A nanobody against a clostridial recombinase domain

The surface this nanobody covers is a patch of strand, flanked by helices and loops, on a resolvase/invertase-type recombinase catalytic domain from Clostridia. It mixes exposed backbone, hydrophobic side chains and charged residues. All structures and binding outcomes here come from computation, not measurement.

The target sequence is: MKRVWIYSRIANAENLNDVYLIGQERSLKKLAEQHCFSIVGYSRDIGSGLNLNRKGLKEIENAISVNAIDTVIVKDMSRIGRNVFDVLSLLRDWKEQGIELLTADEL

The starting nanobody is: QVQLVESGGGLVQAGGSLRLSCAASGFTVEDNNMYWYRQAPGKEREWVAAINDLDGSTEYADSVKGRFTISRDNAKNTVYLQMNSLKPEDTAVYYCYVFDDEPYWGQGTQVTVSA

Numbering runs sequentially along each chain, without an antibody scheme. At the start, the binder's CDR2 lies around target Y42 and R44, CDR1 reaches target W5, CDR3 meets the helix bearing K55 and N62, and the framework covers target V40, V66 and A68. Each design makes replacements in the incumbent, the best binder so far, and is compared with it.

Problem: What's the likely effect of N52H in CDR2?

Solution: Likely a gain in binding. Asparagine hydrogen-bonds to target E25 and R44 and rests against Y42. Histidine keeps Y42, adds packing on I39 and instead hydrogen-bonds to the backbone of target I39 and V40. A compact polar ring seems to suit this exposed backbone. Binder E59 also shifts away from the like charge of target E33, which may help. N52H becomes the incumbent.

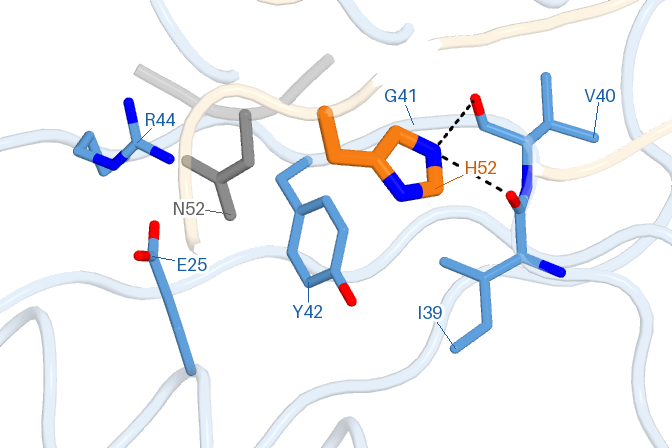
N52H near target I39, V40 and Y42, with the old side chain gray, the new one orange and target residues blue. Each close-up shows one of several predicted models, with close polar atoms joined by dashes; the text follows the consensus of the predictions, so the two can differ.

Problem: Is Y35M in CDR1 predicted to enhance affinity, reduce it or leave it alone?

Solution: To reduce it sharply. Tyrosine lies against target W5 and G41, while the methionine design finds no convincing placement. In this setting, a flexible chain may be a poor substitute for the ring.

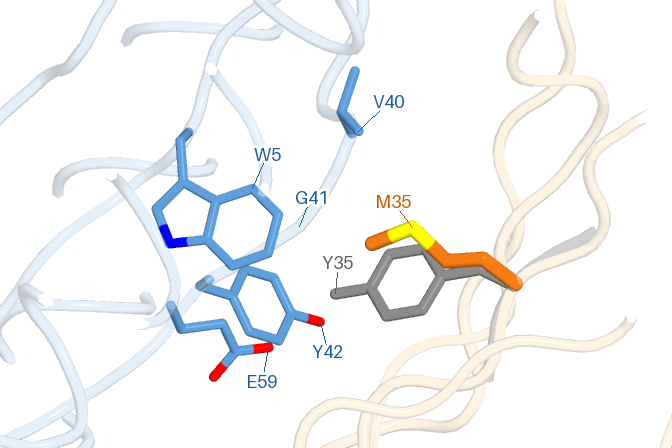
Y35M beside target W5, V40 and G41.

Problem: If we swap in L54M in CDR2, does the binder hold on any differently?

Solution: Yes, it is predicted to lose much of its hold. Leucine nestles against target E25, R26 and Y42. Methionine is also hydrophobic, yet yields no reliable complex, suggesting that leucine's branched shape matters.

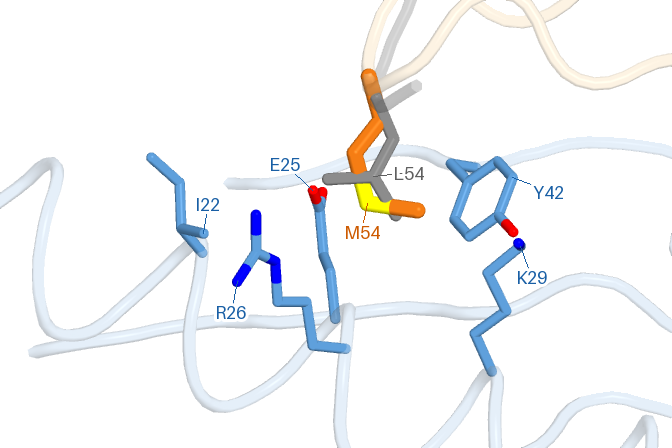
L54M among target E25, R26 and Y42.

Problem: Is E59D+D101L predicted to strengthen or weaken binding?

Solution: To weaken it greatly. In CDR2, binder E59 packs and hydrogen-bonds at target S38 and I39, while D101 in CDR3 forms a salt bridge with target K55. Shortening one acid and making the other hydrophobic leaves the docking uncertain. This design alone cannot apportion the blame.

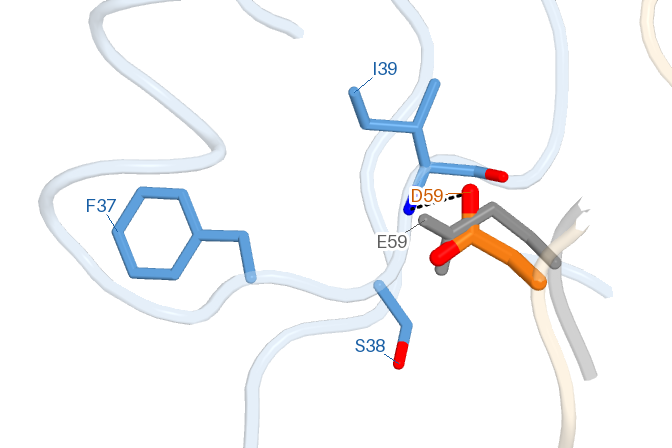
E59D beside target F37, S38 and I39.

Problem: In which direction does L54F push predicted binding?

Solution: Steeply downward. No trustworthy pose emerges. A rigid ring may fit poorly where leucine meets target E25, R26 and Y42.

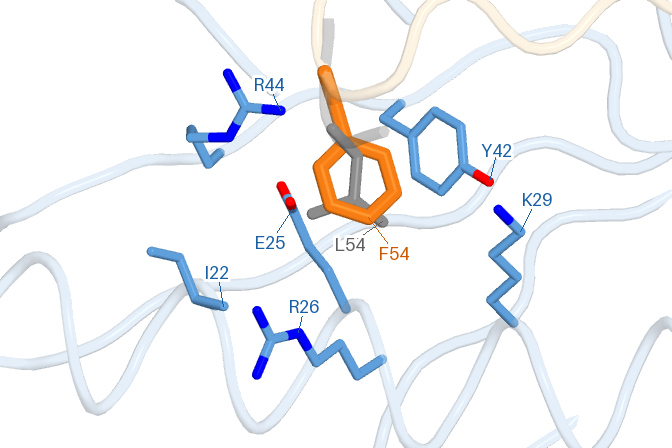
L54F near target E25, R26 and Y42.

Problem: Does H52Y outperform the incumbent?

Solution: No, it is predicted to underperform badly, with no settled binding position. Tyrosine is longer and lacks histidine's ring nitrogens, so it probably cannot reproduce the hydrogen bonds to the backbone of target I39 and V40.

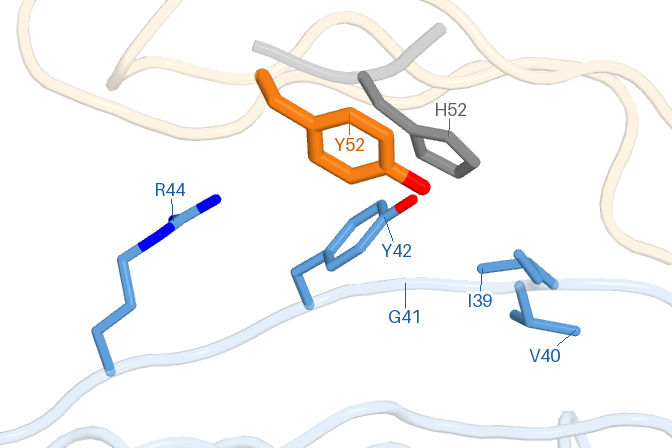
H52Y against target I39, V40 and Y42.

Problem: What's the likely effect of A50E in CDR2?

Solution: Likely a large loss in binding. Alanine only grazes target V40, and with glutamate the model cannot place the binder reliably. A longer, charged side chain may be both crowded and cut off from water beside that valine.

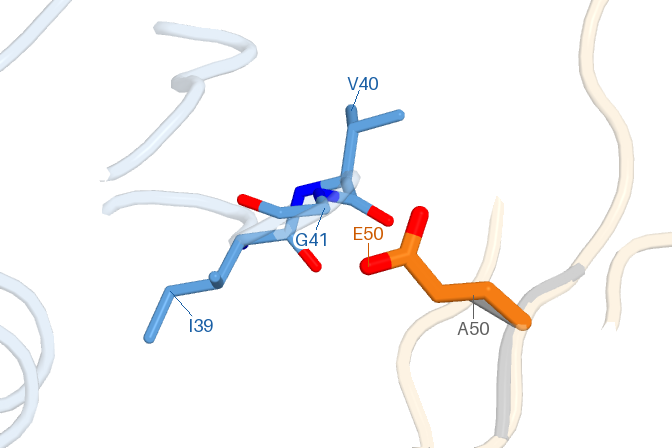
A50E laid onto the earlier pose, near target I39, V40 and G41.

Problem: How should P103Y in CDR3 be categorised?

Solution: As strongly affinity-reducing, by prediction. Proline rests on target N62, whereas the tyrosine design has no dependable pose. Proline restricts the backbone, so the cause could be a change in loop shape as well as added bulk.

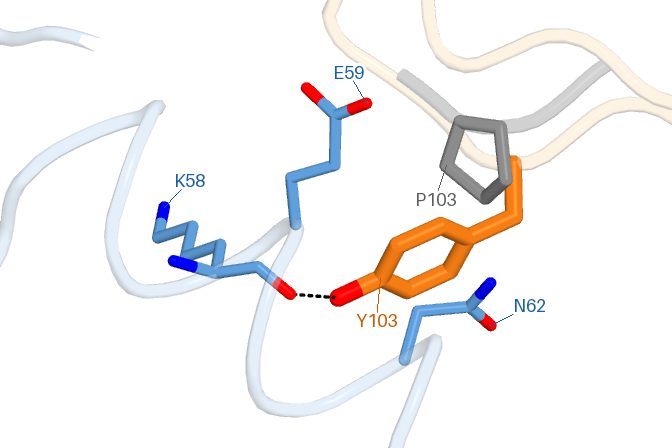
P103Y near target K58, E59 and N62.

Problem: With F99T+D101W in CDR3, does the binder hold on any differently?

Solution: Not really; predicted binding is about the same. F99 lies across target K58, E59 and N62, while threonine touches E59 and hydrogen-bonds to N62. Tryptophan gives up the K55 salt bridge but spreads over target N53, R54, K55 and K58. Gains and losses may cancel, and the incumbent stays.

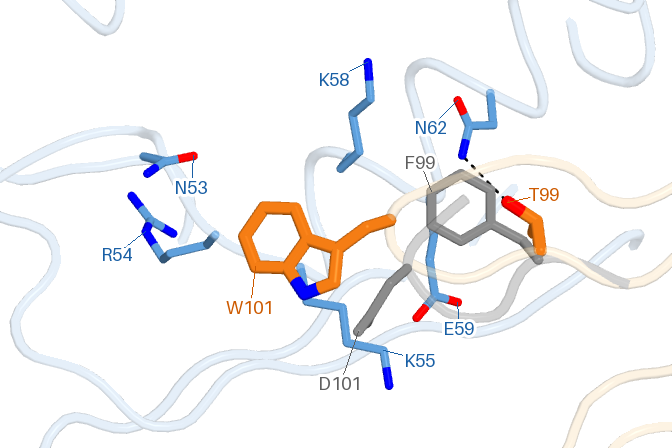
F99T+D101W near target K55, K58 and N62, with the old binder laid onto the new pose.

Problem: Is E59F predicted to strengthen or weaken binding?

Solution: To weaken it severely, leaving no credible complex. Phenylalanine cannot make glutamate's side-chain hydrogen bonds, and its ring may crowd the target loop at S38 and I39.

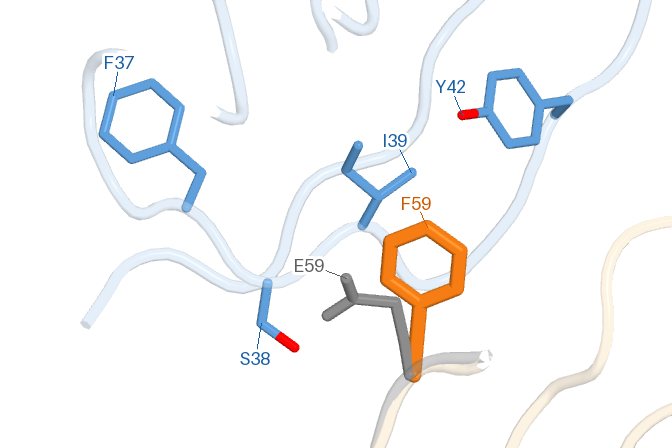
E59F laid onto the earlier pose, beside target S38 and I39.

Problem: In which direction does Y35E+F99N push predicted binding?

Solution: Far downward, with the pose unresolved. Polar side chains replace the rings that cover target W5 and G41 and the helix around K58. Lost packing is a plausible cause, though the separate effects are unknown.

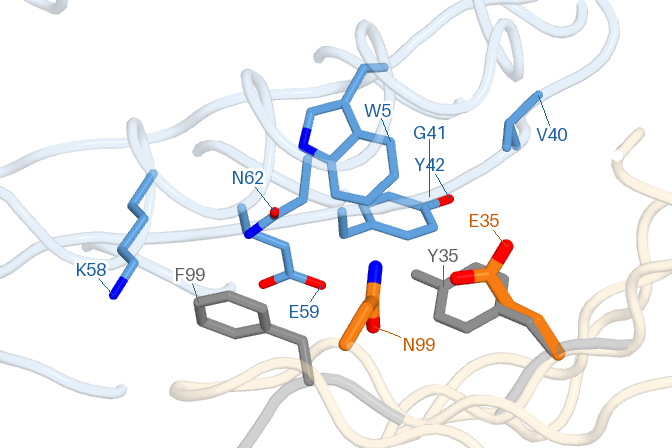
Y35E+F99N laid onto the earlier pose, near target W5, G41, K58 and N62.

Problem: Does L54F+P103F outperform the incumbent?

Solution: No, its predicted binding is far worse. Rings replace the leucine at target Y42 and the proline at target N62, and no firm pose results. L54F is already damaging alone, so this says little about P103F.

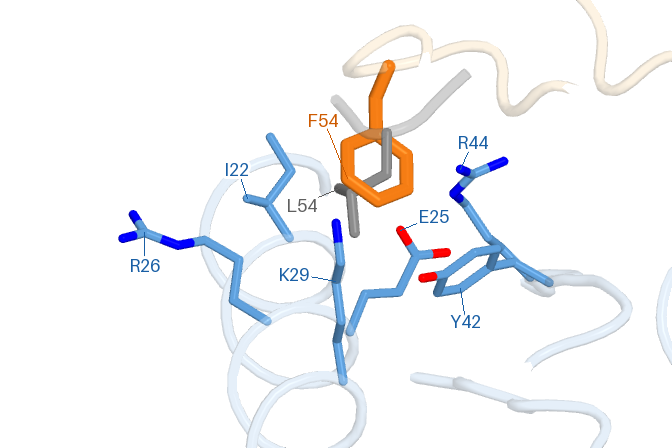
L54F among target E25, R26 and Y42.

Problem: What's the likely effect of E59W?

Solution: Likely a major loss in binding. Glutamate's contacts with target S38 and I39 give way to an uncertain docking. As with phenylalanine, the loop appears unable to accommodate a large ring.

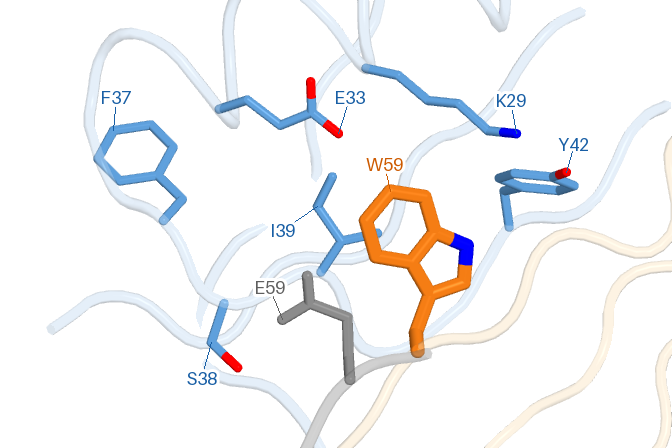
E59W near target F37, S38 and I39.

Problem: How should E59D on its own be categorised?

Solution: As affinity-enhancing, by prediction. Aspartate loses the hydrogen bond to target S38 but keeps the packing there and the bond to the I39 backbone. Binder W47 and K65 now reach target S38, and D62 meets target M1, so the shorter chain may let the framework settle closer. This also implicates D101L in the earlier paired loss. The incumbent is now N52H+E59D.

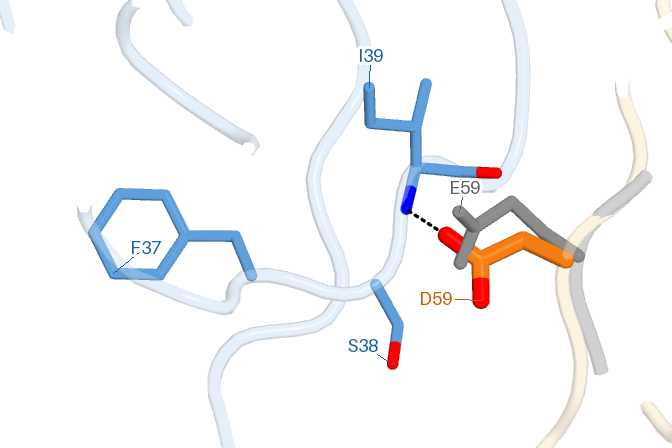
E59D against target F37, S38 and I39.

Problem: If we swap L54F into this incumbent, does it hold on any differently?

Solution: Yes, its predicted hold is much weaker. Leucine sits against target E25 and Y42, while phenylalanine merely brushes E25. The larger side chain makes less contact, which again points to shape.

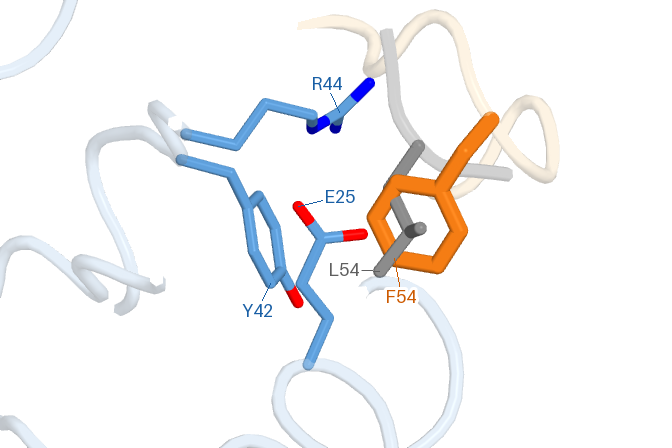
L54F near target E25, Y42 and R44.

Problem: Is Y35M predicted to strengthen or weaken binding now?

Solution: To weaken it greatly. Tyrosine here lies on target W5 and V40, and methionine again produces no reliable placement. E59D does not make this replacement tolerable.

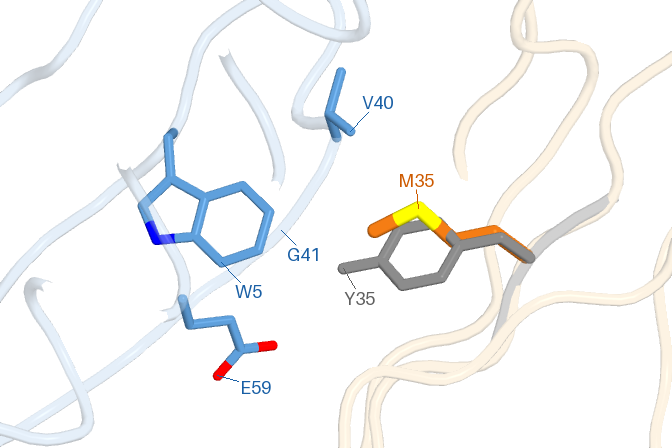
Y35M laid onto the earlier pose, beside target W5 and V40.

Problem: In which direction does Y35M+D101G push predicted binding?

Solution: Upward. Methionine packs on target W5 and V40, as tyrosine does. Glycine surrenders the salt bridge to target K55 and a backbone hydrogen bond to K58, keeping no steady contact. The contacts do not explain the gain. A more flexible CDR3 might accommodate methionine, but D101G is never tested alone. Both replacements enter the incumbent.

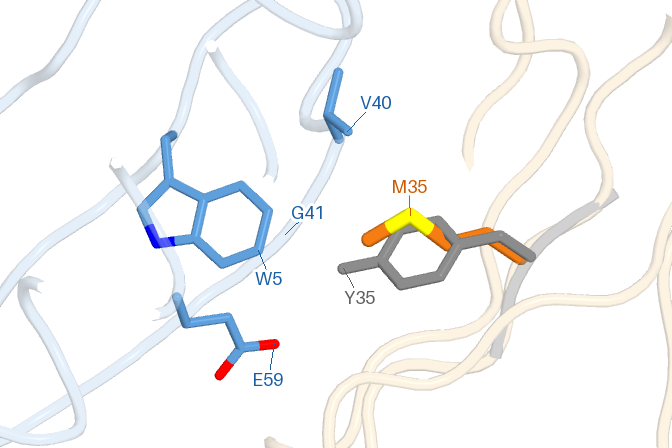
Y35M against target W5 and V40.

Problem: Does D59G outperform the incumbent?

Solution: No, they are predicted to perform alike. Glycine loses the packing and hydrogen bond at target S38 and I39, only skimming I39, while binder N33 gains contact with target G41. Avoiding bulk here may matter more than the acid's own contacts. The incumbent keeps D59.

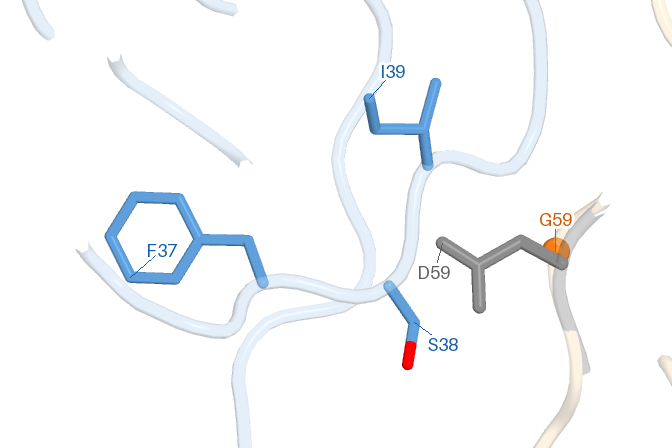
D59G beside target S38 and I39.

The best design overall is Y35M+N52H+E59D+D101G, with a confidently modelled interface and far better predicted binding than the start.

Its sequence is: QVQLVESGGGLVQAGGSLRLSCAASGFTVEDNNMMWYRQAPGKEREWVAAIHDLDGSTDYADSVKGRFTISRDNAKNTVYLQMNSLKPEDTAVYYCYVFDGEPYWGQGTQVTVSA

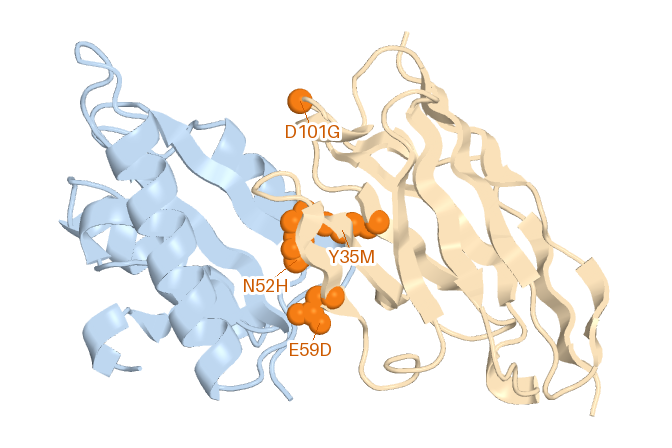
The final complex, with the target pale blue, the binder pale orange and side chains that differ from the start as orange spheres.

The predictions favor a close fit along target S38 to Y42. On the binder, that means histidine at 52 to bond with exposed backbone, leucine at 54 against target E25 and Y42, alanine at 50, and a small residue at 59, either aspartate or glycine. Position 35 covers target W5 and V40 with tyrosine, or with methionine when paired with G101.

Around that core, binder Y37, W47 and W105 cover the patch formed by target V40, V66 and A68, while D53 pairs with target R44 and D55 with R26 and K29. These are modelled contacts that no replacement tests. Binder F99 and P103 lie on the helix around target N62, and the salt bridge to target K55 appears dispensable.

The predictions disfavor the larger rings tried at binder positions 52, 54, 59 and 103, methionine at 54, glutamate at 50, and the pairs Y35E+F99N and E59D+D101L. They also favor judging replacements in context, since Y35M is costly alone yet belongs to the best design.